A binder for this site must fit a mostly helical surface on which nonpolar side chains lie among serines and charged groups. Covering nonpolar atoms is generally rewarding, but a polar group that loses its water needs a new partner. The target is a dynein heavy chain coiled coil stalk domain-containing protein from Bdelloidea, and the binder is a 64-residue helical minibinder. All structures and effects here are a model's predictions, plausible but untested by experiment.

Target sequence: MASTTTNQTSALTSLAEIEESLRQISTSDFTALQSYSKPPLACLAIFEGVGVLLDPSKQTWEWTDDKKLMSGSKNGFLQRLFNVDKDNINNEQLERLKSILARNDCQPVELANISSLCSKLGLWLRTILEYATQRQQSN

Starting binder: SAEAAETIAATFLTELAYVETMDKVKALEIEKKIGKATQEQIEANKRQQEVYVKKIAELKALLQ

Each mutant is made from and compared with the template, the best design so far.

## Mutant 1: A9→Q

With A9→Q, in the binder's first helix, predicted affinity increases. Alanine only grazes target S10 and S14, whereas glutamine rests against S10 and hydrogen-bonds to its backbone. The longer reach and amide group probably explain the gain. Elsewhere, binder K60 gains a hydrogen bond and K26 loses one. This mutant becomes the template.

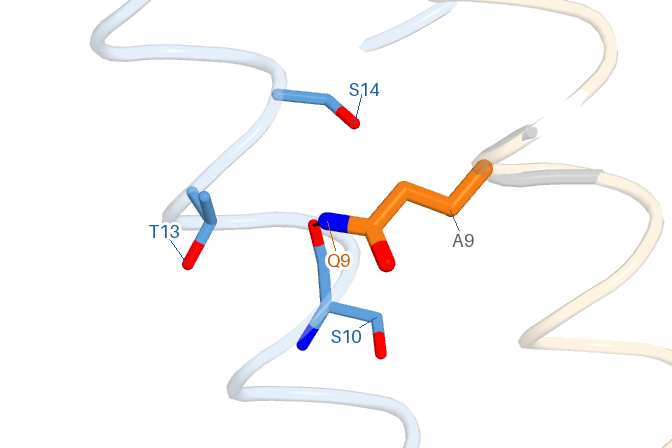
A9→Q beside target S10, T13 and S14, with the old side chain gray, the new one orange and target residues blue. Only one of the repeated predictions is pictured each time, with dashes for its possible hydrogen bonds; the discussion ignores those that don't recur across predictions.

## Mutant 2: E15→M and E20→H

The predicted effect of E15→M with E20→H is positive. Methionine keeps glutamate's contact with target P108 and adds L123, while histidine preserves the hydrogen bond to target S21. Extra packing or the removal of negative charge could help, but the two swaps cannot be separated here. Both are carried forward.

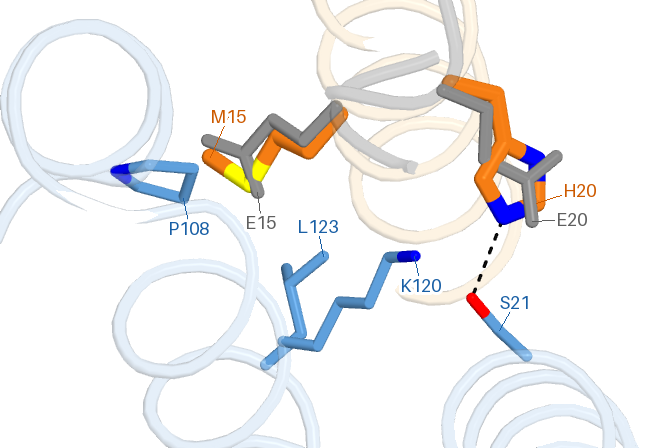
E15→M and E20→H with target S21, P108, K120 and L123.

## Mutant 3: Y18→L and V19→N

Combining Y18→L and V19→N is computed to be strongly unfavorable. In the template, Y18 covers target V109 and A112, and V19 sits against target S119, K120 and L123. The mutant cannot be placed reliably on the target. Losing the ring and putting an amide in a packed position are both plausible causes.

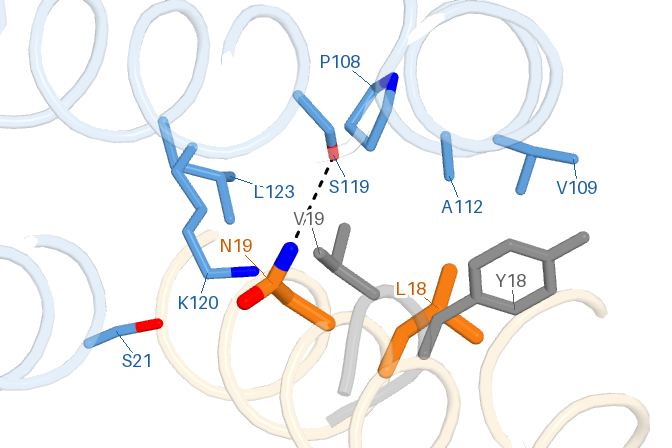
Y18→L and V19→N near target V109, A112, S119, K120 and L123.

## Mutant 4: L13→N

Predicted affinity decreases with L13→N. Leucine lies against target E17, which asparagine scarcely reaches, and binder Q9 loses its backbone hydrogen bond to target S10. Even glutamate has a nonpolar stem, and leucine may cover it better than a small amide can.

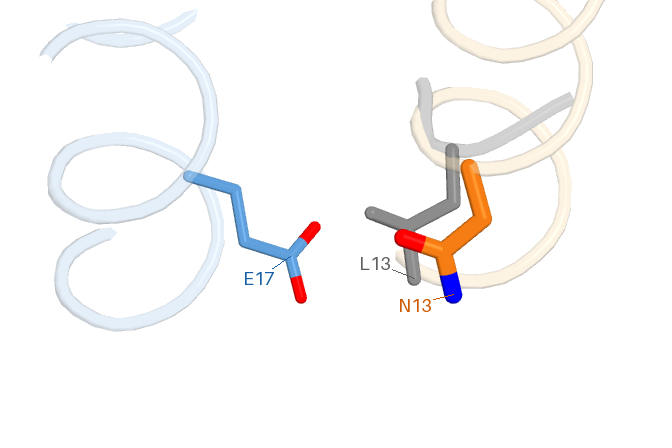
L13→N beside target E17.

## Mutant 5: H20→L

H20→L has a large negative predicted effect. Histidine hydrogen-bonds to target S21, while leucine cannot and only brushes S21 and K120. The bond from binder Q9 to target S10 also disappears. The serine hydroxyl at target position 21 seems to need a polar partner.

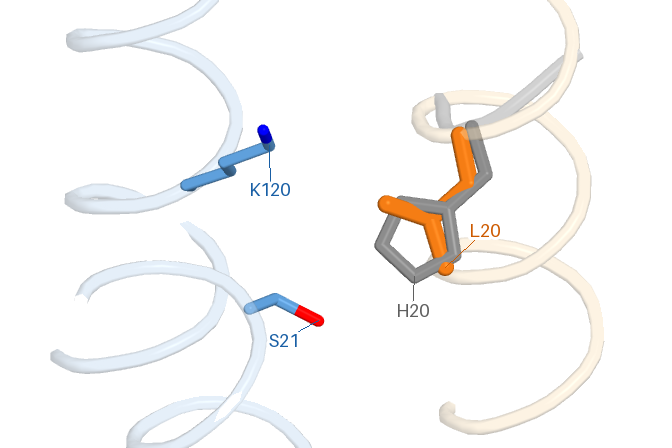
H20→L with target S21 and K120.

## Mutant 6: T11→I and M15→E

When T11→I accompanies M15→E, predicted affinity increases. Neither threonine nor isoleucine at binder position 11 makes lasting contact with the target, and the restored glutamate keeps target P108 but gives up L123. Target E17 now meets binder F12 in place of L13. These contacts do not explain the gain. Both swaps enter the template.

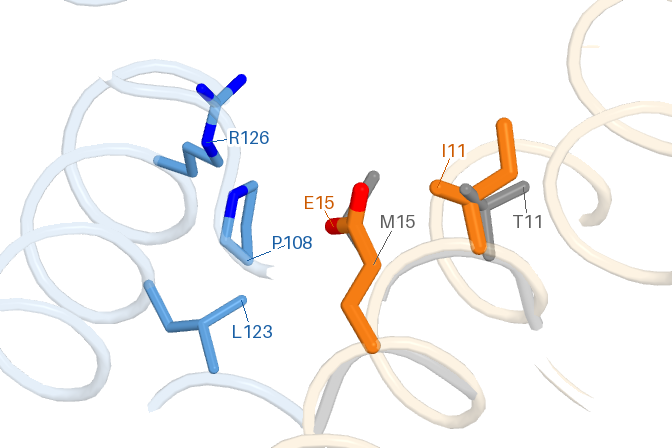
T11→I and M15→E near target P108, L123 and R126.

## Mutant 7: M22→H

M22→H leaves predicted affinity about the same. Histidine retains methionine's contact with target A112 and adds a hydrogen bond to N113, while binder K26 forms a salt bridge with target D29. The new polar interactions may only repay the cost of displacing water. The template keeps M22.

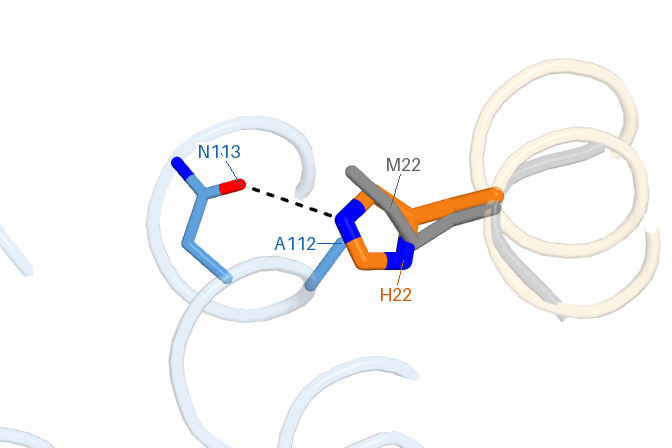
M22→H beside target A112 and N113.

## Mutant 8: Y18→V and K60→T

The pair Y18→V and K60→T is computed to be unfavorable. Tyrosine spans target V109 and A112, but valine hardly reaches V109. On the binder's second helix, threonine loses lysine's glancing contact with target Q107. The missing ring is the likelier cause, though neither swap is tested alone.

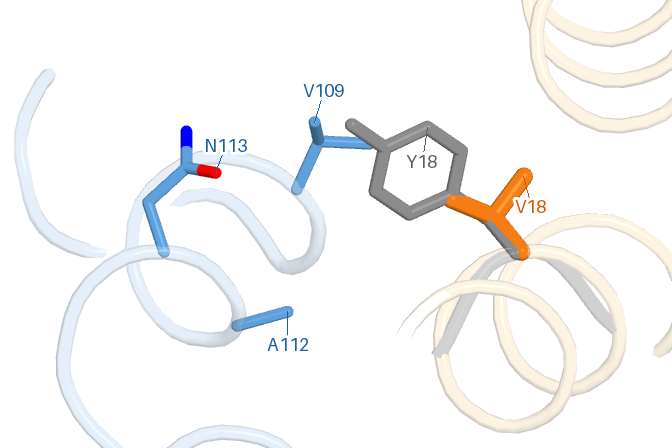
Y18→V with target V109, A112 and N113.

## Mutant 9: A5→S and L13→Y

Together, A5→S and L13→Y have an essentially neutral predicted effect. Serine stays against target N7 and adds a hydrogen bond to it, and tyrosine leans on target E17, which leucine only skims in this template. Added contacts need not bring a net gain, and neither swap is kept.

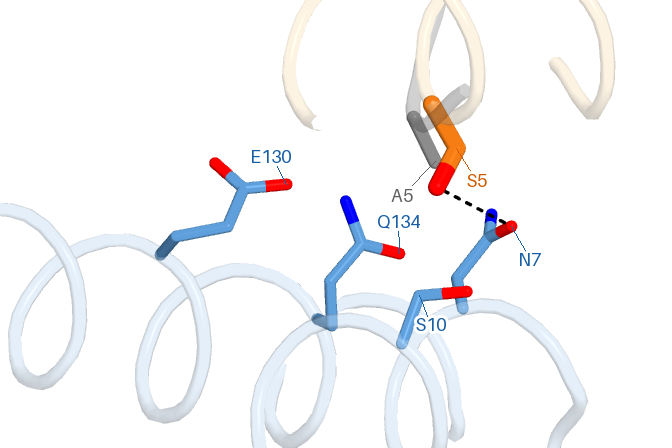
A5→S near target N7, S10, E130 and Q134.

## Mutant 10: E15→L

With E15→L, predicted affinity decreases. Leucine adds target L123 to the existing P108 contact, but binder F12 trades target E17 and I18 for R126 and E130, and binder Q9 loses its bond to target S10. Methionine at position 15 also reaches L123 while F12 lacks E17, so a nonpolar side chain here may disturb the neighboring ring.

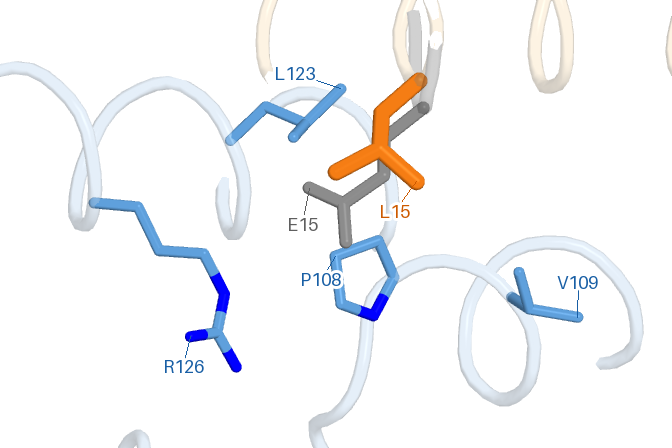
E15→L with target P108, V109, L123 and R126.

## Mutant 11: E15→V and L16→S

Predicted affinity decreases sharply for E15→V with L16→S. The template's E15 touches target P108, and its L16 lies across target E17 and L123. No dependable arrangement emerges for the mutant. Serine would remove much of leucine's nonpolar surface, and valine suits a helix less well than glutamate, so either swap could contribute.

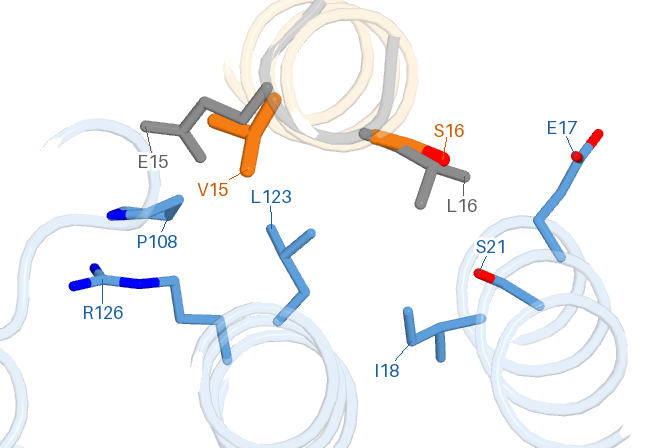
E15→V and L16→S, overlaid on the template's pose, near target E17, P108 and L123.

## Mutant 12: A2→S and F12→V

For A2→S with F12→V, the predicted effect is negative. Binder position 2 stays at the fringe of target N7. Phenylalanine, however, contacts target S14, E17, I18, L123 and T127, whereas valine makes only faint contact with I18, L123 and T127. An underfilled space between the target helices is the probable cost.

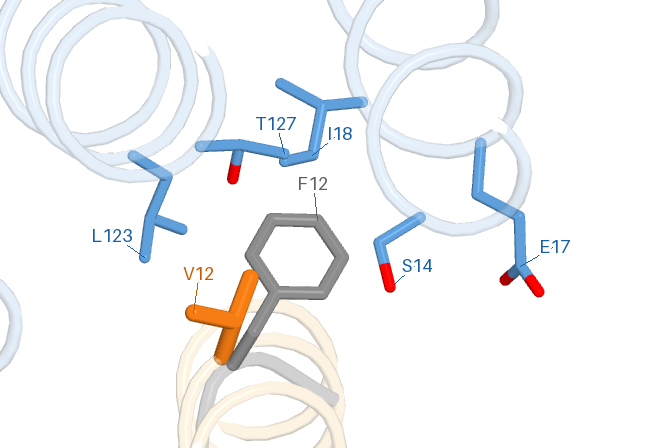
F12→V among target S14, E17, I18, L123 and T127.

## Mutant 13: A2→I and I56→V

Little changes in predicted affinity with A2→I and I56→V. Where alanine grazes target N7, isoleucine settles against S3 and T6. Shortening binder position 56 removes a marginal contact with target V109. Both positions may be peripheral, or their effects may cancel. The template stands.

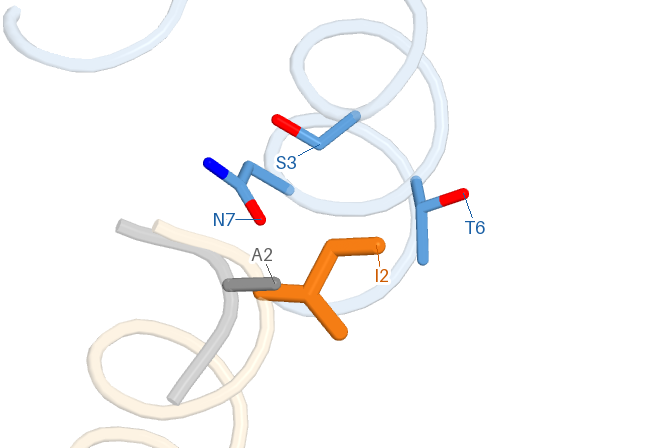
A2→I beside target S3, T6 and N7.

## Mutant 14: F12→M and H20→N

F12→M plus H20→N is computed to be unfavorable. Methionine keeps target T127 but leaves S14, E17, I18 and L123 for R126 and E130. Asparagine maintains the hydrogen bond to target S21 and adds one to K120. Suspicion therefore falls on the lost ring, although this pair does not isolate it.

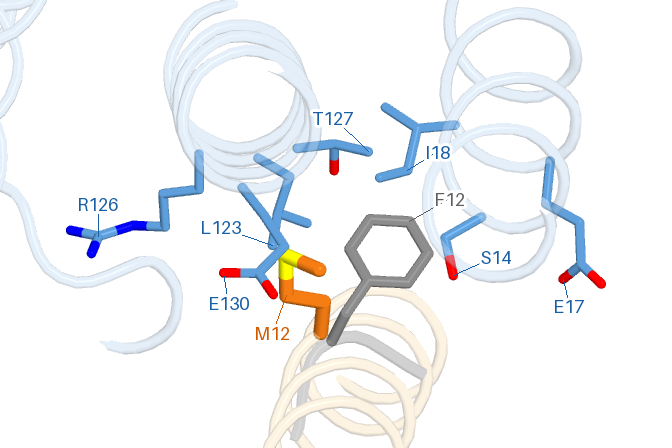
F12→M among target I18, L123, R126, T127 and E130.

## Mutant 15: V19→E

The predicted effect of V19→E is strongly negative. Valine fits against target S119 and K120, but with glutamate the model finds no convincing complex. A nearby lysine does not guarantee a salt bridge, and burying a carboxylate here is probably costly. The earlier mutant containing V19→N is consistent with a need for a nonpolar group.

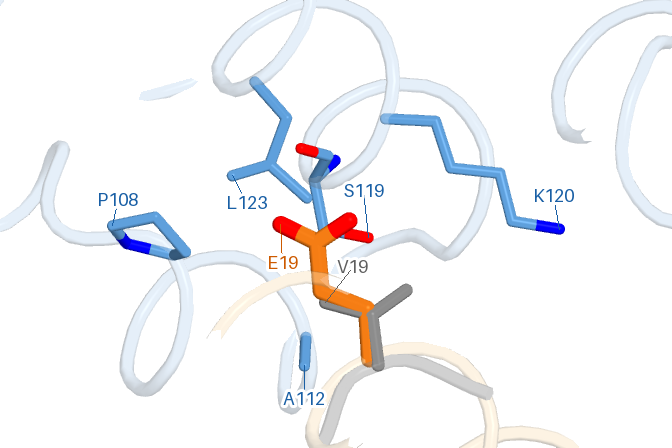
V19→E, overlaid on the template's pose, near target S119, K120 and L123.

## Mutant 16: E15→R and L16→F

With E15→R and L16→F, predicted affinity decreases greatly. The original residues contact target P108, E17 and L123, and the mutant's placement is too uncertain to assign new contacts. Arginine might repel target R126, or phenylalanine might be too bulky for leucine's space.

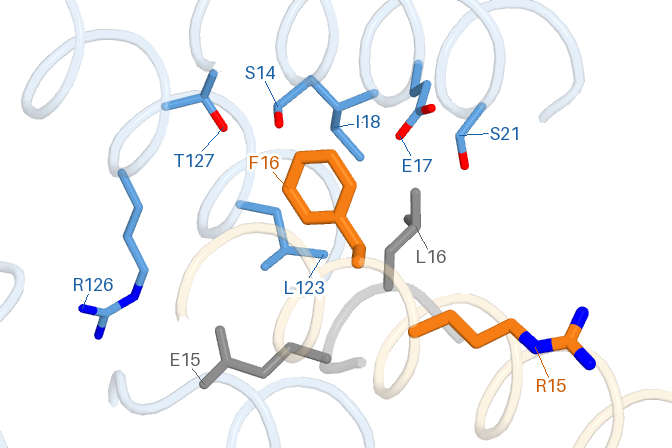
E15→R and L16→F near target E17, I18, L123 and R126.

## Mutant 17: I8→H

I8→H is computed to be roughly neutral. Both side chains rest against target E130, and histidine adds no hydrogen bond, suggesting a position tolerant of different chemistry. The template keeps I8.

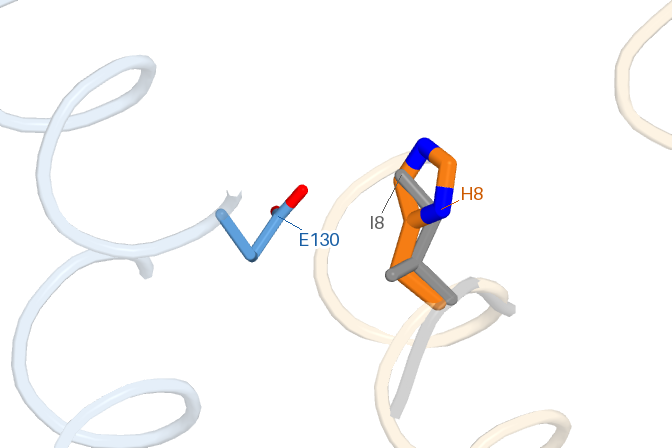
I8→H beside target E130.

## What this target wants

The best design is mutant 6, which differs from the start by A9→Q, T11→I and E20→H. Its predicted affinity is far higher, and its interface is modelled with confidence.

Final binder: SAEAAETIQAIFLTELAYVHTMDKVKALEIEKKIGKATQEQIEANKRQQEVYVKKIAELKALLQ

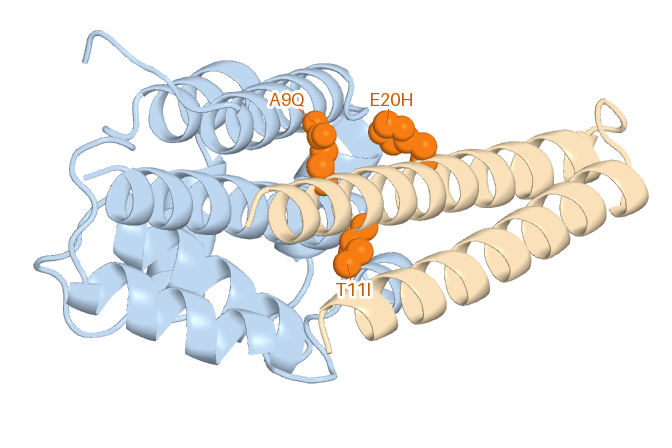
The final complex, with the target pale blue, the binder pale orange and the side chains that differ from the start as orange spheres.

The predictions favor an interface carried by the binder's first helix, with a largely nonpolar center. They prefer an aromatic ring at position 12 against target I18 and L123, leucine at 16 against target E17 and L123, tyrosine at 18 over target V109 and A112, and a compact nonpolar residue at 19. Of these, only position 19 is tested by a single swap.

Around that center, they favor hydrogen-bonding side chains: binder Q9 for the backbone of target S10, and binder H20 for target S21. Binder D23, never varied, bonds to target S116 and pairs with K120. Glutamate is preferred to leucine at binder position 15, and I11 is retained without a clear structural role. Binder positions 2, 5, 8, 22 and 56 appear tolerant of the swaps tried.

The predictions argue against shrinking the binder's rings at 12 and 18, placing a charged or polar group at 19, making position 16 much smaller or bulkier, putting a short amide at 13, or removing the ability to hydrogen-bond at 20.